# Side-chain substitutions in a nanobody directed against Catenovulum YfcL

The target was the YfcL protein of Catenovulum, with the sequence: MQQAQEFLDEIENKLDALVANADEDTLFTSGYLRGHIMLAAGYLENDNKMTIDNIISATNDSLEKAIAAGELSDEDQVLVKSLWASLL

The starting nanobody, numbered sequentially rather than by an antibody scheme, was: QVQLVESGGGLVQPGGSLRLSCAASGSLFRYLSHGWYRQAPGKQRELVAHINSNGITYYADSVKGRFTISRDNAKNTVYLQMNSLKPEDTAVYYCNENGGFYPSPSRTVPGLNLSWGQGTQVTVSS

Predicted starting complex, target first:
Amino acid sequence: MQQAQEFLDEIENKLDALVANADEDTLFTSGYLRGHIMLAAGYLENDNKMTIDNIISATNDSLEKAIAAGELSDEDQVLVKSLWASLL
Amino acid sequence: QVQLVESGGGLVQPGGSLRLSCAASGSLFRYLSHGWYRQAPGKQRELVAHINSNGITYYADSVKGRFTISRDNAKNTVYLQMNSLKPEDTAVYYCNENGGFYPSPSRTVPGLNLSWGQGTQVTVSS
């Protein structure tokens, strides 16, 4: 629980640091990715299953479903996946 | 089901102030982001202000310096303090709960968990 919360705090801090002087691509990708991470974490906490591994796995699943549903252009998929990888 | 209930709208003279409140009923409030949007007659709904789960804010250029968004996790409530109101601020104001998407002119992808309130009318007399 506490290690997973520290992981989330670090991710939020990294994403928030990007926003201050961000271009439109960075604003979108950071906000989009934040949404997937934080929603996944919220559901995991409600189920008492919040661990670092579960957050990563649930976020990956959420992104893959969104991509399969056609939410992102090819360029945006690359940007989002690159940002996500940089946080791990 | 998350319910969002706005209050605080009304009629005010130019230069006046209003404070809008949005009470949320969900258990995910502290993980989610919130926004205030407005829609004037005949116009598209536009983002006014946004606050993420860590308290970072964004404002539309048209309201920057005049409006302040804030949140209270203990009360599951989001606020919009509106100062120096102008006739062009006249609109229905909607509260939104979402996963934390930032606005982009070329990308209008909504958040993963999107809830809207019923809206509250703000009228600034001409």

All structures and binding effects described here were computed and await experimental confirmation.

## CDR1, CDR2 and the CDR3 loop

The first mutant, L28Y in CDR1, was a probable impairment relative to the starting design. The binder's leucine had rested against target G42 and Y43, and tyrosine kept those contacts while also reaching N46. The contacts did not explain the setback, but they showed that touching more of the target need not help.

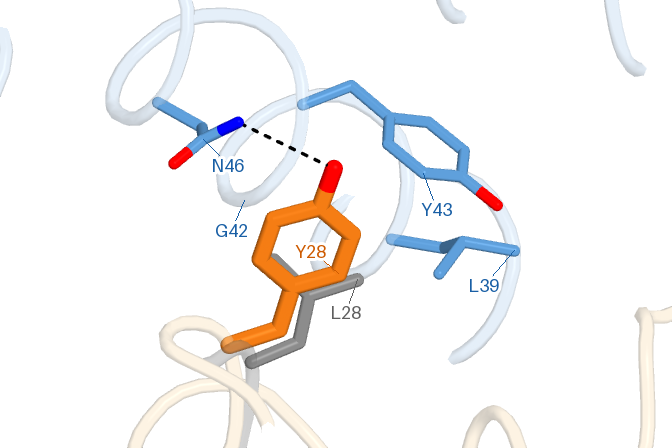
The L28Y substitution beside target L39, G42, Y43 and N46, with the old side chain in gray, the new one in orange and target residues in blue. The close-ups each come from a single predicted structure, whose polar contacts are dashed; the text follows the consensus of the predictions, so the two can differ.

Following S53Y in CDR2, predicted affinity decreased. Serine had hydrogen bonded to target E12 and R34, whereas tyrosine merely lay against R34. The binder shifted, gaining contacts through its Y31 backbone and L114 but losing others in CDR1, including the salt bridge from its R30 to target E45. The ring was probably too large for a site suited to a short polar group.

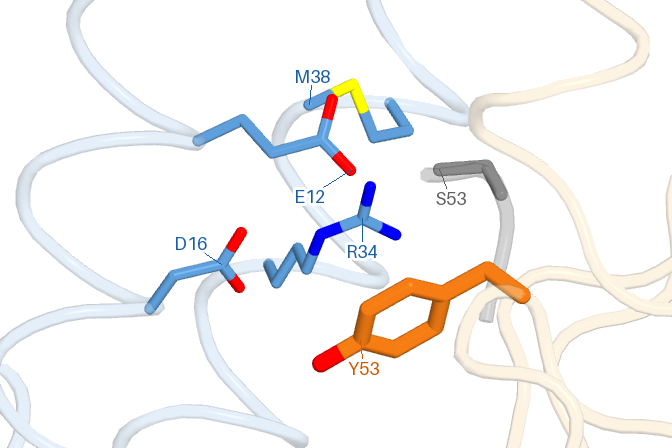
The S53Y substitution near target E12, D16, R34 and M38.

With S104G in CDR3, modelled binding was essentially unaffected, and the starting design was retained. Serine had only grazed target E24 and F28, and glycine made no lasting contact, so this side chain apparently contributed little.

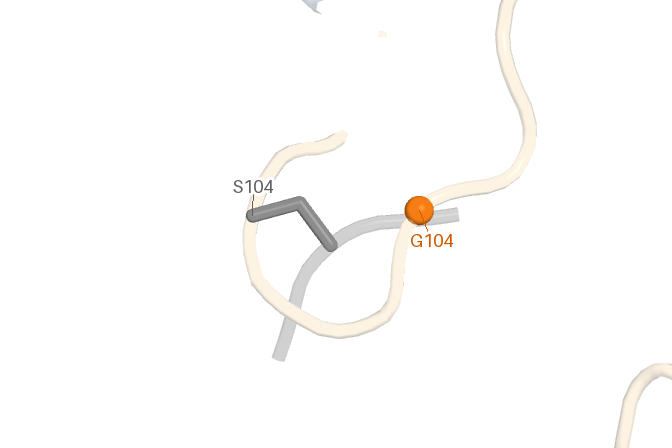
The S104G substitution, with the old binder superimposed on the new pose and no target residue close enough to be drawn.

The L28D mutant was predicted to leave the binder less able to bind. Aspartate gave up the leucine's contacts with target G42 and Y43 and brought a negative charge close to E45, while the neighbouring hydrogen bond from binder S27 to target N46 disappeared. Lost nonpolar contact and charge repulsion plausibly acted together.

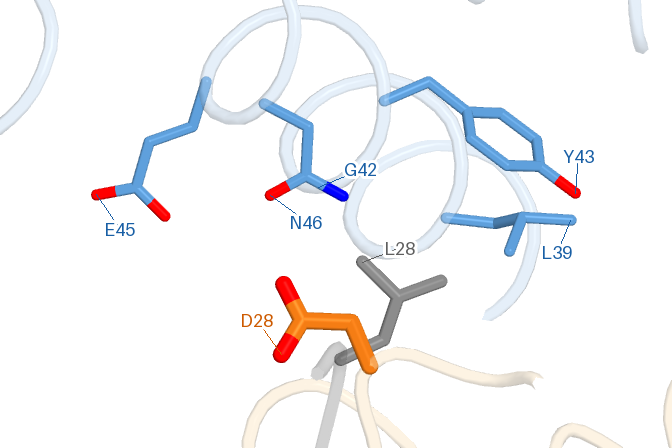
The L28D substitution near target G42, Y43, E45 and N46.

Y31H/L112P, spanning CDR1 and CDR3, was expected to weaken binding. The binder's Y31 had lain across target M38, A41, G42 and E45; histidine kept only M38 of these and turned to hydrogen bond with Q5 and D9. Proline retained the leucine's contact with target L39 but not those with G35 and H36. Both sites lost packing, and their shares of the cost could not be separated.

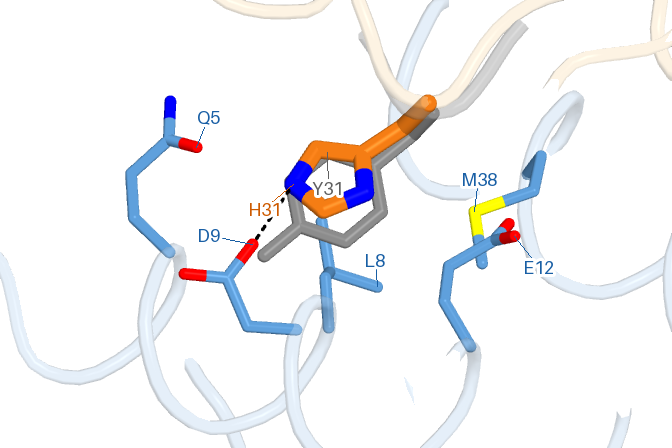
The Y31H substitution near target Q5, D9 and M38, with the old binder superimposed on the new pose.

Y31F alone was a probable improvement, and it became the best design so far. Phenylalanine covered the same target residues, M38, A41, G42 and E45, without the tyrosine's hydrogen bond to E45. The ring therefore seemed to be the useful part, and a hydroxyl, which is costly to strip of water, may have been a burden on this largely nonpolar patch.

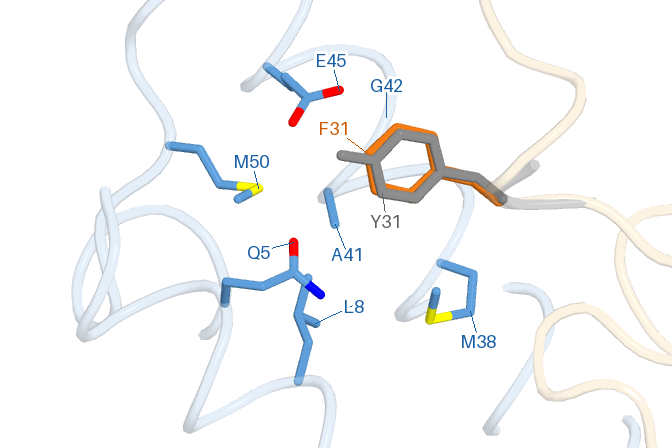
The Y31F substitution among target M38, A41, G42, E45 and M50.

## CDR2 and the target's D16 and R34

With Y31F as the reference, computed affinity fell following N52Y/S106R. Tyrosine remained against target R34 but lacked the asparagine's hydrogen bond to D16, and binder S53 lost its bond to R34. In CDR3, arginine replaced the serine's hydrogen bond to target E24 with salt bridges to E24 and D25. These did not rescue the mutant, although the arginine's own effect was not isolated.

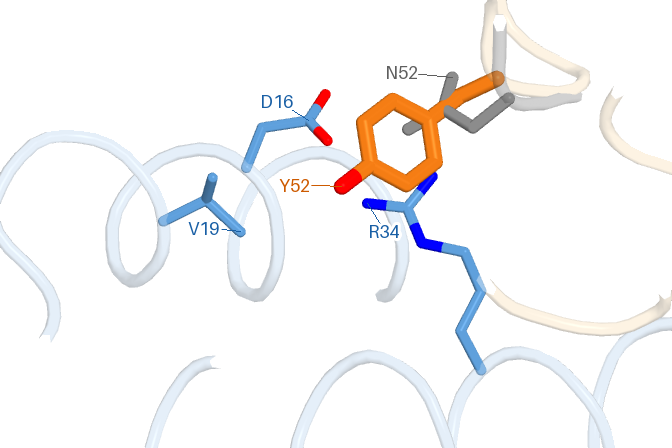
The N52Y substitution near target D16, V19 and R34.

With N52D, predicted binding suffered. Aspartate formed a salt bridge with target R34, but it placed a like charge beside D16, to which asparagine had hydrogen bonded, and binder S53 again lost its bond to R34. Because the two side chains are nearly the same size, the result pointed to charge and hydrogen-bond donation as the cause.

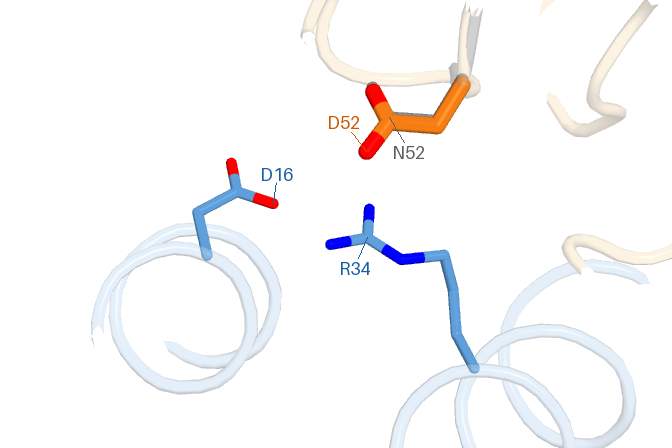
The N52D substitution beside target D16 and R34.

The N52V/L112Y mutant was predicted to be far less able to bind. Valine touched target R34 but could not hydrogen bond to D16, and the bond from binder S53 to R34 was absent once more. Tyrosine at binder position 112 kept the leucine's contacts with target Y32 and G35, added G31, and hydrogen bonded to the backbone of G31, Y32 and L33. Forcing a large ring against that helix may have compounded the polar losses, but neither substitution was tested alone.

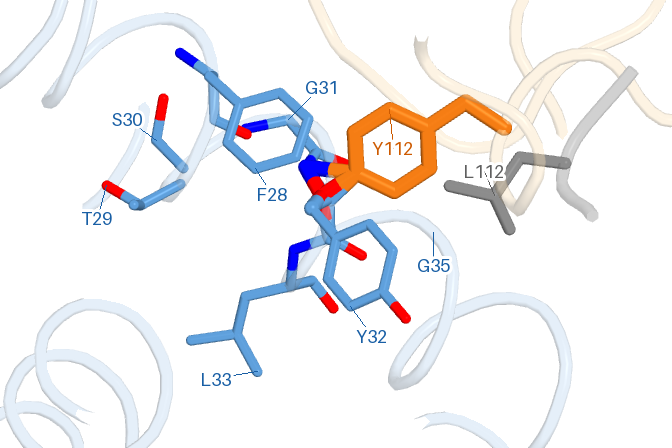
The L112Y substitution near target G31, Y32, L33 and G35.

## The glycines of CDR3 and the neighbouring loops

G99A was expected to improve binding, and it was carried forward with Y31F. Alanine preserved the glycine's backbone hydrogen bond to target G35 and added packing against G35 and L39. Binder L112 and N113 regained contact with target H36 and L39, respectively, although binder L32 and N52 lost some packing. A glycine leaves a hollow on a helix surface, and the new methyl group probably helped fill the one at target G35.

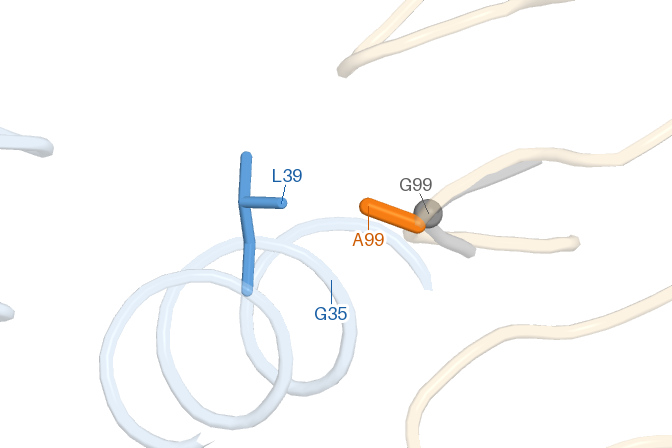
The G99A substitution beside target G35 and L39.

G100D, on the Y31F/G99A background, was a probable impairment. Glycine had brushed target G31 and G35, whereas aspartate found no steady partner. Nearby contacts rearranged, with binder F101 gaining target R34 and G35 while binder Y102 and L112 lost F28 and H36. An unpaired charge at the interface was a plausible cause.

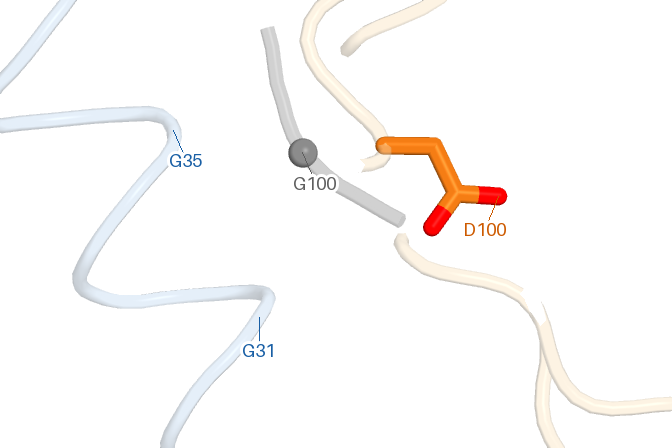
The G100D substitution near target G31 and G35.

Predicted affinity dropped sharply following L28N/N52R. Asparagine at binder position 28 kept contact with target G42 and hydrogen bonded to N46, but lost Y43. Arginine formed a salt bridge with target D16 at the price of a like charge near R34, and binder N54 and I56 lost contacts with target E12 and D16. Although the pair could not be disentangled, position 52 appeared to lie between opposite charges, so that either sign met a repulsive neighbour.

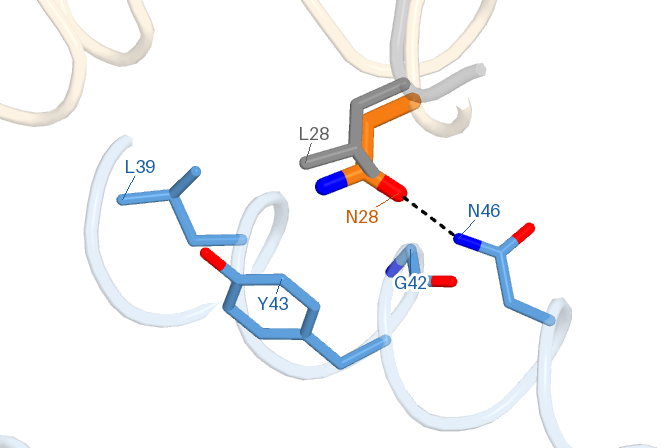
The L28N substitution near target G42, Y43 and N46.

## Aromatic side chains in CDR1 and CDR3

With S27F, modelled binding was about unchanged, and Y31F/G99A remained the best design so far. The binder exchanged a hydrogen bond to target N46 for ring contacts with Y43 and N46, which were apparently of similar worth.

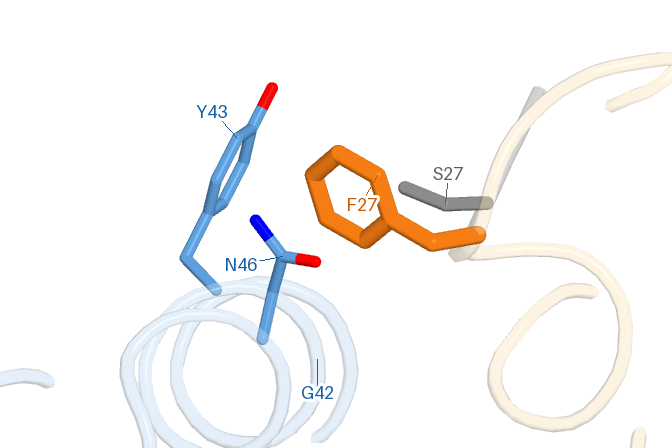
The S27F substitution near target G42, Y43 and N46.

The S27Y/Y102H mutant was predicted to be about as able to bind as that design, and was not kept. Tyrosine at binder position 27 behaved as phenylalanine had, lying against target Y43 and N46 in place of the serine's hydrogen bond. Histidine at position 102 met target V19 and L27, whereas tyrosine had touched F28. Both sites seemed tolerant, though offsetting effects could not be excluded.

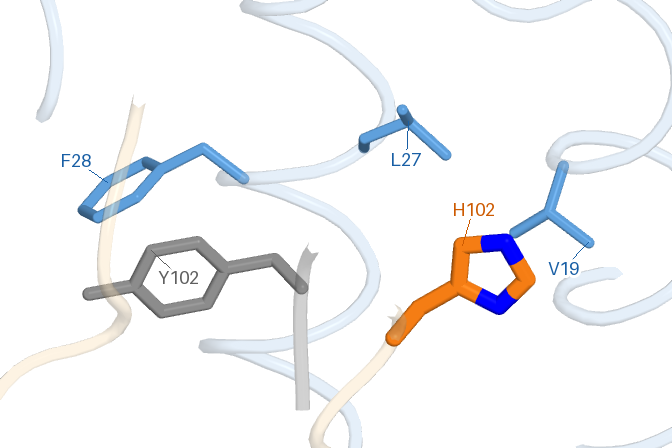
The Y102H substitution near target V19, L27 and F28.

Y102F was expected to leave binding much as it was, and it too was set aside. The ring lost its contact with target F28 and only skimmed L27 and G31. This suggested that neither the hydroxyl nor that particular contact was essential.

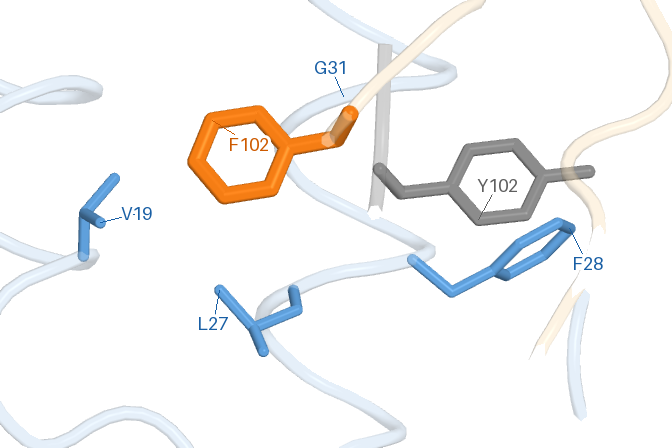
The Y102F substitution near target V19, L27, F28 and G31.

## The CDR3 contact surface and its flanking loops

P105L/N113Y was a probable improvement, and both substitutions joined Y31F/G99A in the best design so far. Proline had made no steady contact in the preceding design, whereas leucine settled against target E24, L27 and F28. Tyrosine at position 113 lay against target L39, as asparagine had, and binder Y102 moved from target F28 to V19. The leucine's new hydrophobic contacts offered an attractive explanation, but the gain could be credited only to the pair.

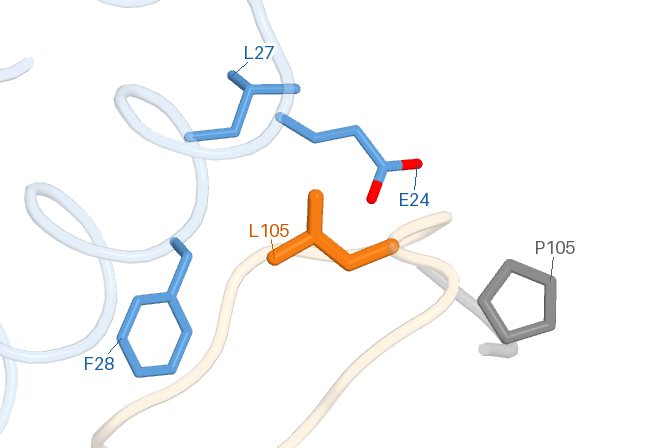
The P105L substitution beside target E24, L27 and F28, with the old binder superimposed on the new pose.

Following G100Y, predicted affinity was roughly maintained, and glycine was retained. Tyrosine rested against target G31, where glycine had lightly touched G31, Y32 and G35. Tolerance of so large a residue suggested that the earlier difficulty with aspartate arose from charge rather than size.

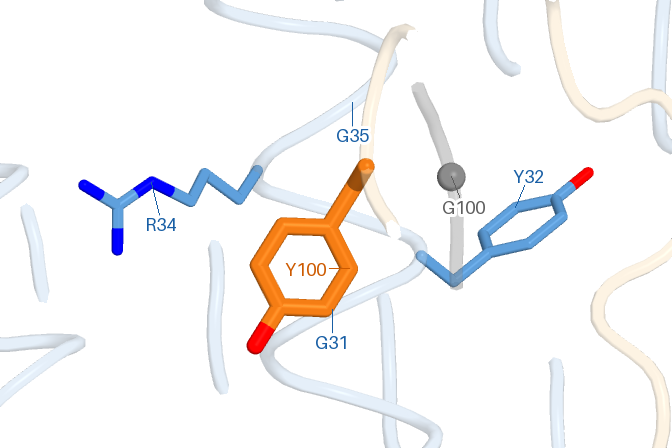
The G100Y substitution near target G31, Y32, R34 and G35.

With F31I, computed binding suffered greatly. Phenylalanine had spanned target M38, A41, G42, E45 and M50, but isoleucine reached only M38 and G42. The binder shifted, losing the hydrogen bonds from its S53 and N54 to target R34 and D16, and the contact of its L105 with target L27. Hydrophobicity alone was evidently insufficient, and the broad, flat ring probably helped to seat all three loops.

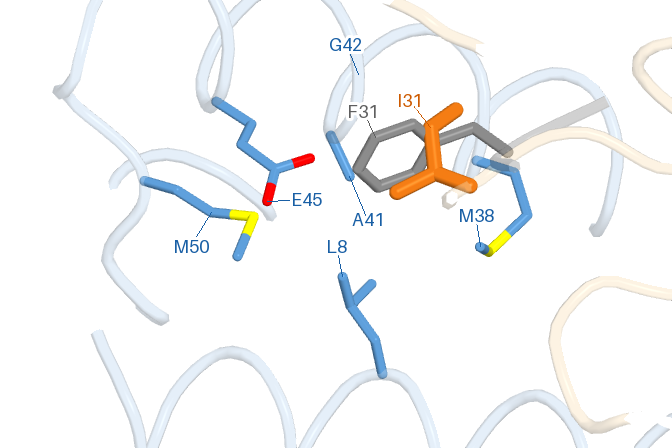
The F31I substitution among target M38, A41, G42, E45 and M50.

The N54S/L105F mutant was predicted to be less able to bind, and was not kept. Serine preserved the asparagine's hydrogen bond to target D16 but lost its interactions with E12 and N13. Phenylalanine touched only target F28, whereas leucine had also reached E24 and L27. Either loss could have accounted for the result.

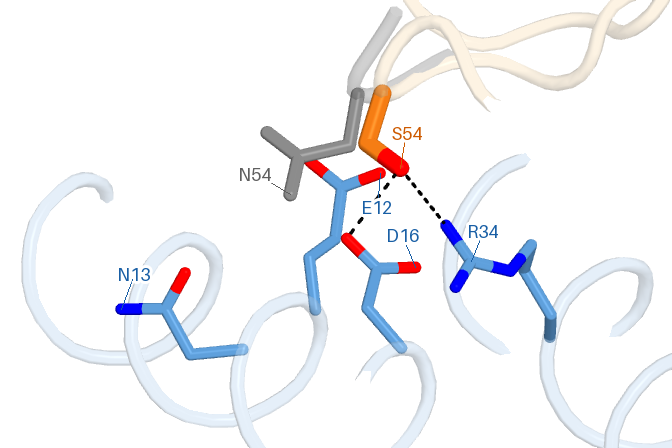
The N54S substitution near target E12, N13, D16 and R34.

## What the target asks of a binder

The best design overall carried Y31F/G99A/P105L/N113Y and was predicted to bind far better than the starting nanobody, with a confidently modelled interface. Its sequence was: QVQLVESGGGLVQPGGSLRLSCAASGSLFRFLSHGWYRQAPGKQRELVAHINSNGITYYADSVKGRFTISRDNAKNTVYLQMNSLKPEDTAVYYCNENAGFYPSLSRTVPGLYLSWGQGTQVTVSS

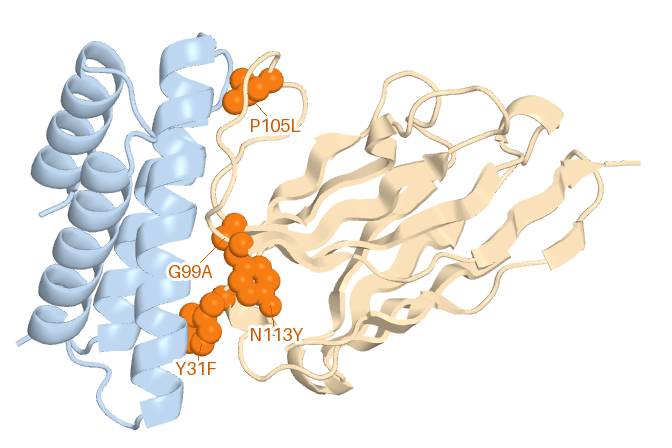
The final complex, with the target in pale blue, the binder in pale orange and the side chains that differ from the start as orange spheres.

In CDR1, the predictions favored phenylalanine at position 31, spread over the target patch from M38 to M50, and leucine at position 28 against target G42 and Y43. In CDR2, they favored compact, neutral hydrogen-bonding residues, N52, S53 and N54, facing target E12, N13, D16 and R34. In CDR3, they favored alanine at position 99 against target G35 and, as a pair, L105 against target L27 and F28 with Y113 against target L39. Binder L112 was best left in place, although it was only ever changed alongside another residue. Binder R30 and R107 formed salt bridges with target E45 and with D25 and D76, respectively, but were never varied.

Binder positions 27, 102 and 104 tolerated the substitutions tried without a predicted gain. The predictions disfavored aspartate at positions 28, 52 and 100, tyrosine at 28 and 53, isoleucine at 31, and every mutant that replaced N52. Overall, they favored nonpolar side chains shaped to the target's helical surface, together with an undisturbed polar network around its D16 and R34.